How can a nanobody grip a mostly helical surface where oily side chains lie among charged and polar ones? That is the problem posed by this site on a tail assembly chaperone from Sphingomonadales: covering nonpolar surface is favorable, but any polar group buried along with it needs a partner to replace water.

Target sequence: MDIGNLGKKIDLNPGTWIEDVPDMEGVRFLVRSTNFKPFKIASAGLARRSGKKLRTDAGVVNFAVTMGSALAEHILLDWDGVTENGKPLKYDAKKALALLTADDDFGIGDAYRRAVEWAGDQVAERIAETAEEAAGN

Starting nanobody: QVQLQESGGGLVQAGGSLRLSCKASGIIFSEFIMTWYRQAPGKERELVALITSQGLESTVDSVKGRFTISRDNVQNTVYLEMNNLKPEDTAVYYCNALDIEDFDDYWGQGTQVTVSS

Predicted complex (target, then binder):
Amino acid sequence: MDIGNLGKKIDLNPGTWIEDVPDMEGVRFLVRSTNFKPFKIASAGLARRSGKKLRTDAGVVNFAVTMGSALAEHILLDWDGVTENGKPLKYDAKKALALLTADDDFGIGDAYRRAVEWAGDQVAERIAETAEEAAGN
Amino acid sequence: QVQLQESGGGLVQAGGSLRLSCKASGIIFSEFIMTWYRQAPGKERELVALITSQGLESTVDSVKGRFTISRDNVQNTVYLEMNNLKPEDTAVYYCNALDIEDFDDYWGQGTQVTVSS
């Protein structure tokens, strides 16, 4: 028995497994809805900043860091079917953060940021559909 | 007024270690994403490591297993523990504090790290 598993906190927002991720055959994500309030707050801040560009001698705020961190912190909870060098890559929150914040110019990090956000949007849509069906009955 | 002050840089032989510090003032430190960037001469600034407001941390592949980022929310300080240093780690290292709420960020002045062969 692994003692580390006995102390798990109750998660009031446990997420939903989303399959059939576009362009990622065999991958599925456990994600929260993109309507999850901490993520909406972070997304609103990003939207305000994209309409206001700041440049300094030290540099410009990196989108991979901002959006990738918000997704890693608030949306992505687990994955299945992800590989690294042909080998299965077990979900780890630090590895997910590294992947989602990778600044790789349309590389694997960018693909995963888009896919995780898309998956969270599917959860939001499913919750809305379920609520409509329950009310319709 | 936000101020970030890096320290701990210097000259070190390859294989050596350094610990960088970045002390912040004028922010609610625990609500910021803290990052370390570096810039070698003639190169673009690159991300090295980051630590979220919830304490989740990550380092880039080139320094994985050698560098560790941590934060002390009581001392308003982020650290970069740098081990097994290589000449390619030579750069000016910059601290960045990013406000999650409005994505405004702040930069330190940088600290030089020089790794000799």

Structures and binding effects alike are computed here, not measured. Numbering is sequential along each chain and follows no antibody scheme. All mutations are in the binder.

Is predicted binding diminished by L56M, which replaces a CDR2 leucine resting against target A93? Yes, it is diminished relative to the starting design. The variant cannot be placed reliably on the target, so its contacts are unknown. A flexible methionine may fit less well than a branched leucine.

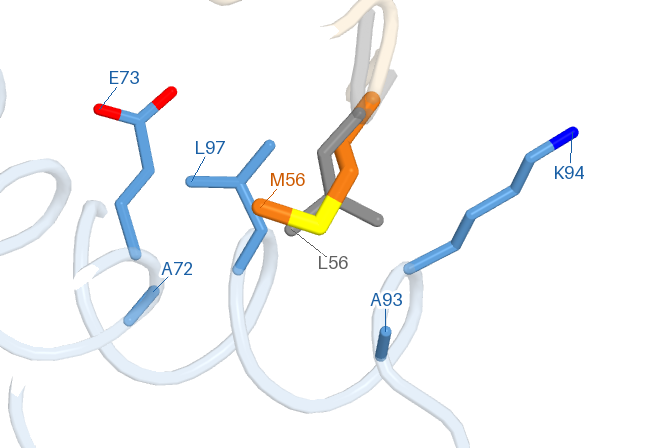
L56M, with the old side chain gray, the new one orange, and target A72, E73, A93, K94 and L97 blue. These views use one predicted model apiece and draw its polar contacts as dashes; some don't hold up in repeat predictions, and the text doesn't count them.

In CDR3, binder L98 lies against target T66. Is modelled binding with L98N tighter, looser or the same? About the same, so leucine stays. The asparagine hydrogen-bonds to target N62, while binder F103 loses its packing with target A42 and T66. Gain and loss may cancel.

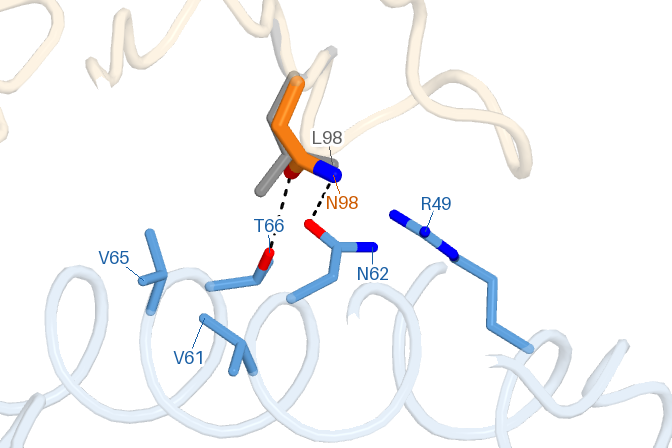
L98N beside target N62, V65 and T66.

Does S53N, at a CDR2 serine that only grazes target E73, bring stronger predicted binding? No, it weakens, and no dependable bound arrangement emerges. The serine's faint contact does not explain the loss.

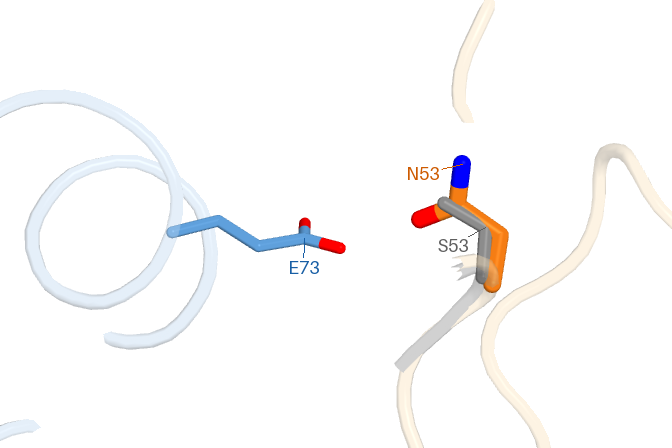
S53N laid onto the earlier pose, near target E73.

Binder S58, in CDR2, sits against target L97 and A98. Does S58V diminish computed binding? Yes, and the binder's placement becomes uncertain. Valine looks suited to these nonpolar neighbors, so perhaps the missing hydroxyl matters.

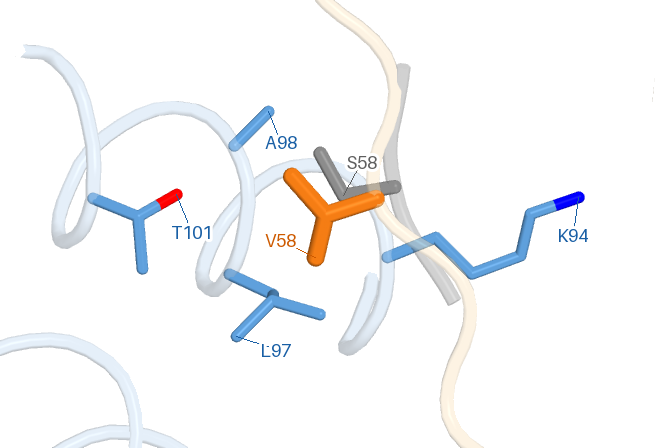
S58V laid onto the earlier pose, with target K94, L97, A98 and T101.

T35N/D105H changes a CDR1 threonine that brushes target V65 and a CDR3 aspartate salt-bridged to target R49. What is the verdict? Looser binding is predicted, with no trustworthy structure. Histidine gives up the negative charge, but either mutation could be responsible.

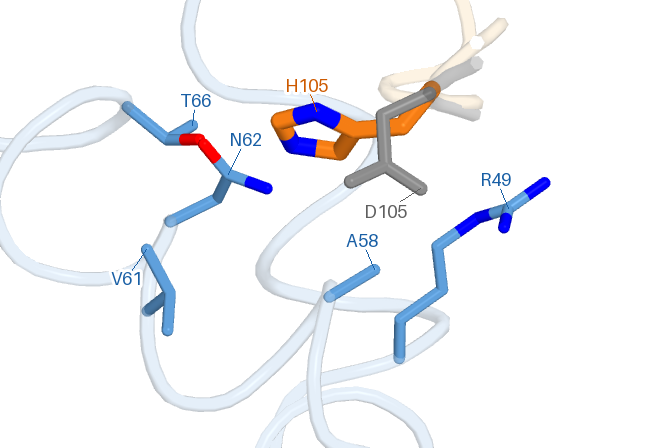
D105H near target R49, V61 and N62.

Binder I33, in CDR1, scarcely reaches target S69. Does enlarging it with I33F strengthen binding? No, modelled binding weakens, and the new contacts cannot be assigned. The rigid ring may be hard to accommodate.

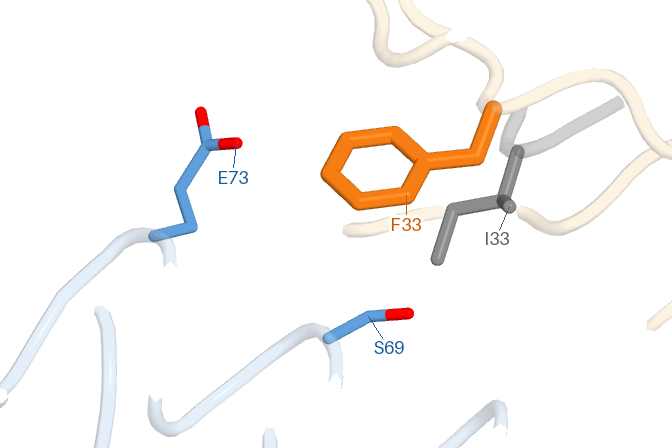
I33F with target S69 and E73.

In CDR3, binder F103 nestles against target A42, G45, L46, R49 and T66, and its backbone hydrogen-bonds to that arginine. Is binding diminished by S53N/F103Y, which also replaces the serine near target E73? Yes, predicted binding falls and the pose is unresolved. S53N already hurts alone, so this trial says little about tyrosine.

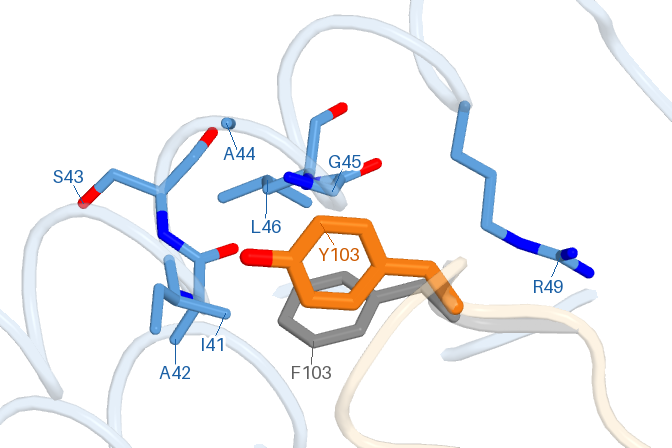
F103Y laid onto the earlier pose, by target A42, G45, L46 and R49.

D105E lengthens the binder acid paired with target R49. Tighter, looser or the same? Computed binding is about the same, and the mutation is not kept. The glutamate loses the salt bridge and merely skims target V61, suggesting that this bridge is dispensable.

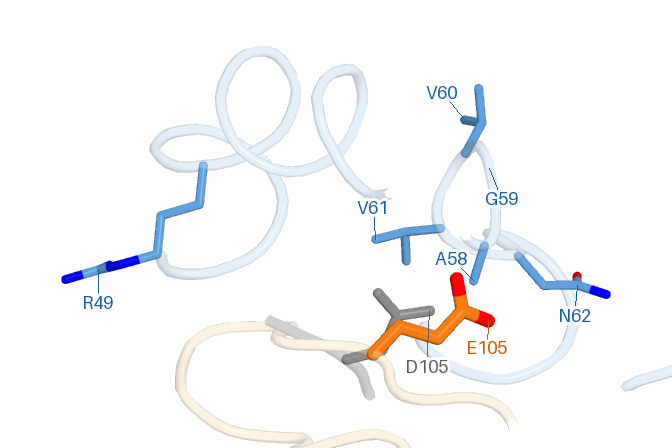
D105E with target R49, A58, V61 and N62.

Does L56V/F103L bring stronger binding by shrinking the side chains against target A93 and the target helix around L46? No, binding is predicted to weaken, without a credible pose. Either smaller residue might leave a gap, but their effects cannot be separated.

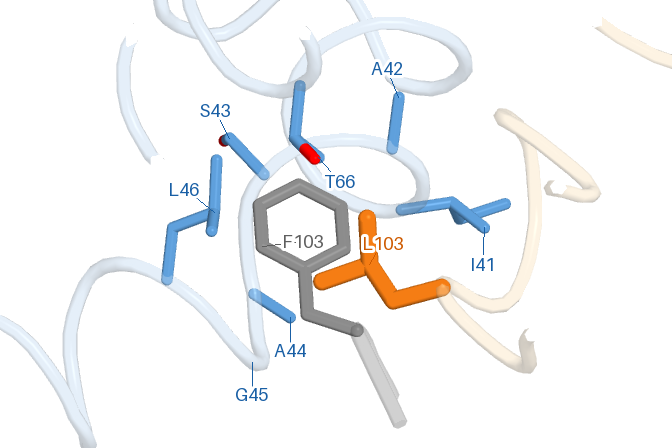
F103L among target A42, G45, L46 and T66.

Is modelled binding diminished when L98Q replaces the leucine touching target T66? No, it stays about level, and the starting design is retained. Glutamine lies against target N62 and T66. Binder I33 now meets target V65 and binder I100 meets target A42, but binder D105 loses its bridge to target R49. Added contacts need not mean a net gain.

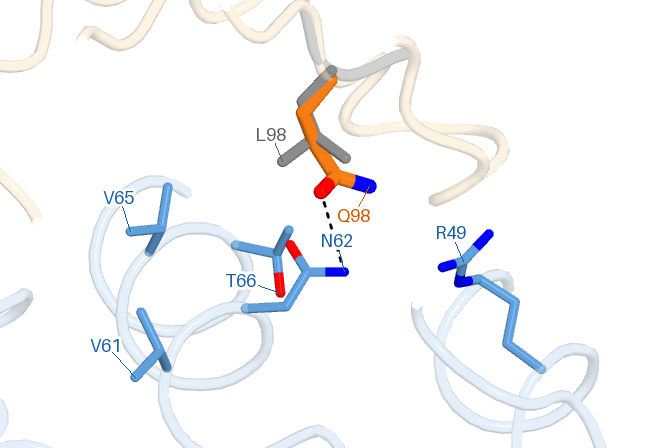
L98Q beside target N62, V65 and T66.

In CDR2, binder T52 hydrogen-bonds to target E73 and presses against both it and target L97, while binder L56 touches target A93. How does T52V/L56I fare? Predicted binding is looser, and no reliable complex results. Valine resembles threonine in shape but lacks its hydroxyl, a plausible cost, although L56I may contribute.

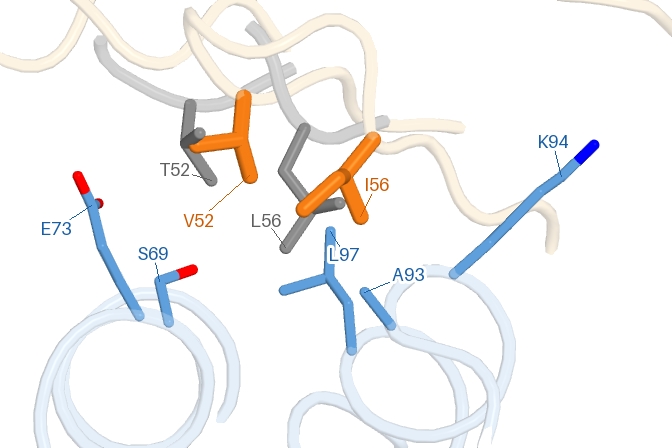
T52V/L56I with target S69, E73, A93, K94 and L97.

F103E/D104W replaces the ring lying by target L46 and an aspartate salt-bridged to target R49. Does stronger binding result? No, computed binding weakens and the placement is unclear. Putting a charge into a packed spot and removing an ion pair could each be costly.

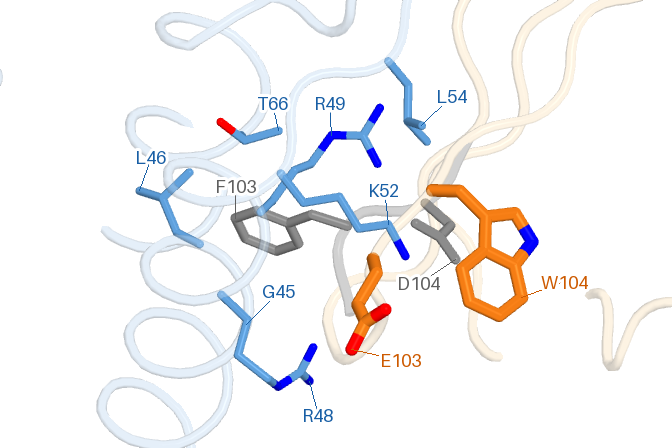
F103E/D104W laid onto the earlier pose, near target G45, L46, R49 and K52.

Is binding diminished by F103I, which trades the ring against target A42, G45, L46, R49 and T66 for a branched aliphatic group? No, predicted binding is greatly enhanced, and this becomes the best design so far. Isoleucine contacts target G45, L46, R49 and V61 and keeps the backbone hydrogen bond to the arginine. Binder Y37 gains a hydrogen bond to target N62, and binder I100 settles against target A42 and A70, although binder D105 loses its salt bridge. The compact side chain may let the surrounding loop seat better.

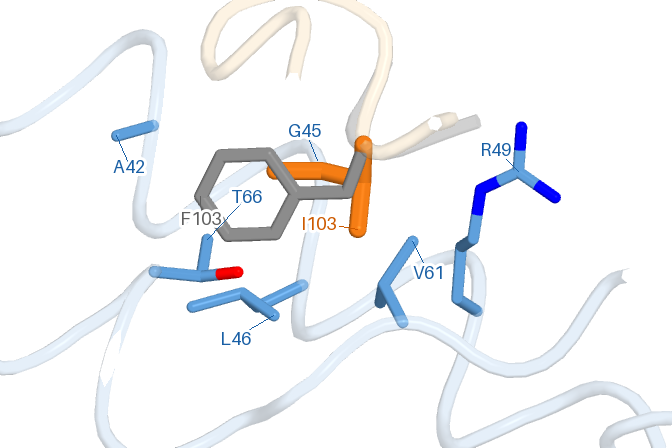
F103I among target A42, G45, L46, R49, V61 and T66.

In this design, binder S58 lies against target L97 and A98, and the backbone of binder D102, in CDR3, hydrogen-bonds to target R49. Is S58T/D102S tighter, looser or the same? Tighter, by prediction, and both mutations are carried forward. Threonine keeps the serine's contacts, leans on target K94 and hydrogen-bonds to that lysine's backbone. The backbone of binder S102 bonds to target K53.

The pose shifts, bringing binder I33 and L50 against target V65, and binder D61 near the like-charged target E84. Binder Y37 loses its hydrogen bond, while binder L56 and L98 lose packing with target K94 and T66, respectively. Threonine offers a hydroxyl that valine lacks, which may help, but neither mutation can take sole credit.

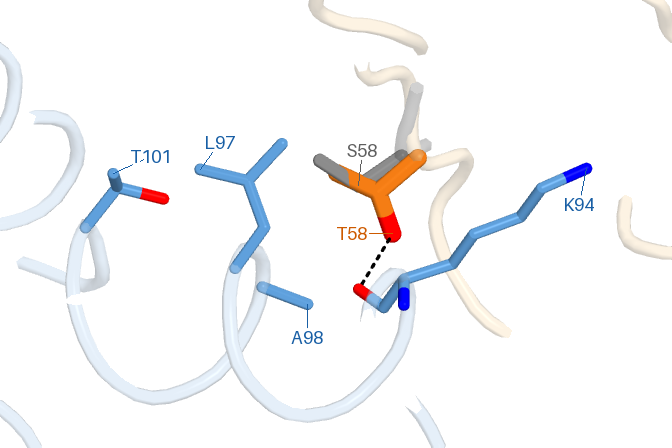
S58T with target K94, L97, A98 and T101.

Binder S53 now has no consistent target contact. Does S53T bring stronger binding than the best design so far? Yes, stronger binding is predicted, and the mutation is kept. Threonine itself only grazes target E73, but the backbone of binder Q54 gains a hydrogen bond to that glutamate. Binder E101 forms a salt bridge with target R49, while binder L50 leaves target V65. The benefit is probably indirect: threonine's branch near the backbone may favor a loop shape that serine and asparagine do not, although S53N belongs to a different background.

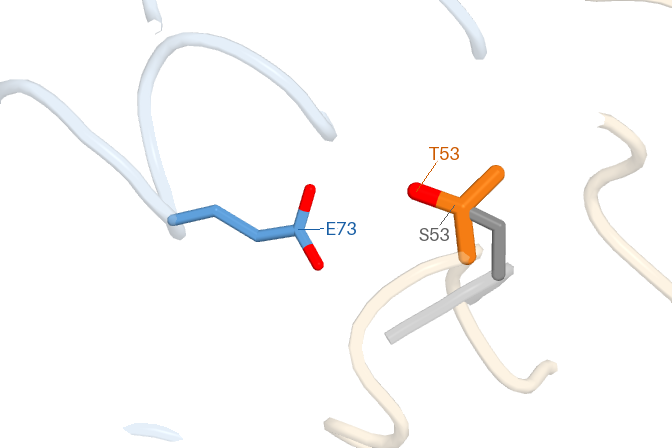
S53T near target E73.

Binder Q54, in CDR2, rests on target E73 as well as bonding to it, and binder I100, in CDR3, touches target T66. Does Q54K/I100P diminish modelled binding? Yes, severely. In a shifted pose, lysine contacts target E73 and hydrogen-bonds to its backbone, while proline hardly reaches target I41. Binder T58 loses its packing with target K94, and binder E101 loses both its salt bridge and its backbone hydrogen bond to target R49. Proline may distort CDR3, but the lysine could also be to blame.

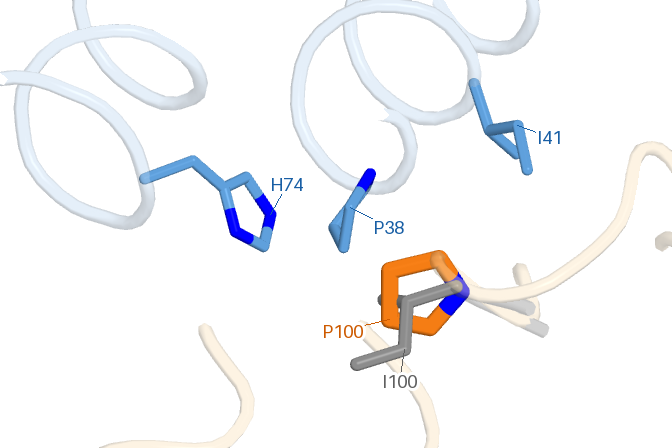
I100P, with the old binder laid onto the new pose, near target P38, I41 and H74.

L56Y/E57L replaces the leucine against target A93 and L97 and a CDR2 glutamate that lies along target K94 and forms a salt bridge with it. What is the verdict? Far looser predicted binding, with no dependable pose. Leucine cannot pair with the lysine's charge, and tyrosine may crowd the helix.

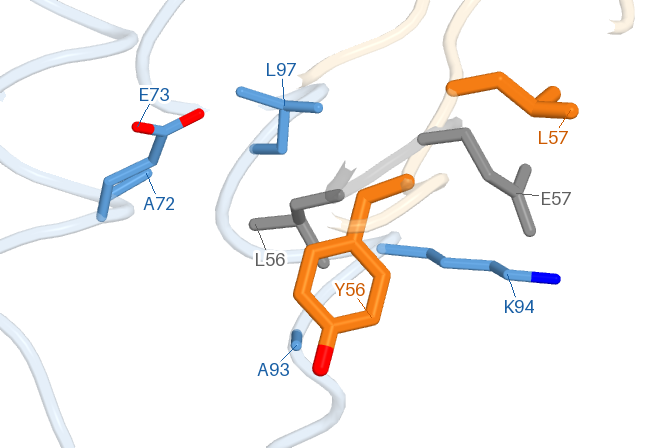
L56Y/E57L with target E73, A93, K94 and L97.

Does Q54K alone, replacing the glutamine against target E73, strengthen binding? No, computed binding weakens sharply. Despite its opposite charge, lysine makes only glancing contact with that glutamate, and the pose moves. Binder L50, L98 and E101 gain contacts with target T101, T66 and I41, respectively. However, binder T58 and I100 lose their packing with target K94 and T66, and binder E101 loses its backbone bond to target R49. Lysine thus does harm without the proline, perhaps by unsettling both loops.

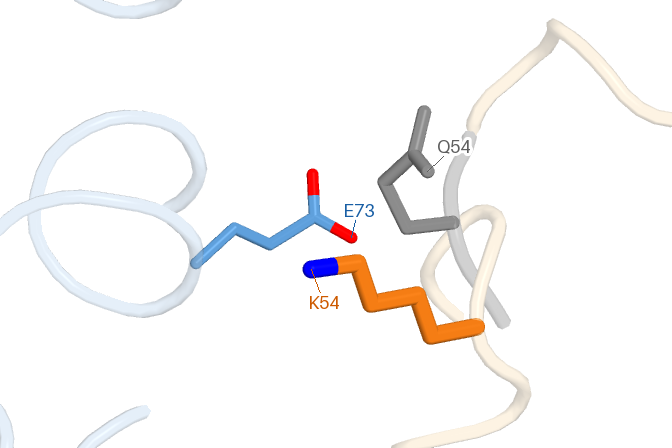
Q54K beside target E73.

The best design overall carries S53T/S58T/D102S/F103I. It is predicted to bind far better than the start, with a confidently modelled interface.

Final sequence: QVQLQESGGGLVQAGGSLRLSCKASGIIFSEFIMTWYRQAPGKERELVALITTQGLETTVDSVKGRFTISRDNVQNTVYLEMNNLKPEDTAVYYCNALDIESIDDYWGQGTQVTVSS

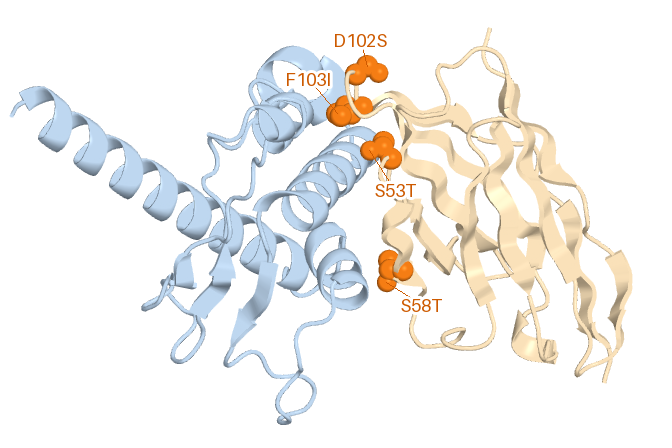
The final complex, with the target pale blue, the binder pale orange and the mutated side chains as orange spheres.

The predictions favor an interface carried by CDR2 and CDR3. In CDR2, they favor small hydroxyl-bearing residues that both pack and hydrogen-bond: binder T52 with target E73, and binder T58 with target K94. Binder T53 seems to support the loop, whose neutral Q54 also meets target E73. Binder L56 supplies nonpolar contact with target A93 and L97, while the binder acids E57 and framework D61 pair with target K94 and K95.

In CDR3, the clearest preference is isoleucine at binder position 103, which ends up among target S50, K53, G59, N62 and F63. Around it, binder I100 covers target T66, and the binder acids E101 and D104 pair with target R49 and K53. In the starting background, binder position 98 tolerates amides and 105 accepts either acid.

The predictions disfavor I33F, S53N, Q54K, L56M and S58V individually. Proline at binder position 100, charge at 103, and loss of the hydroxyl at 52 or the acids at 57 and 104 are also suspect, though that evidence comes only from paired mutations.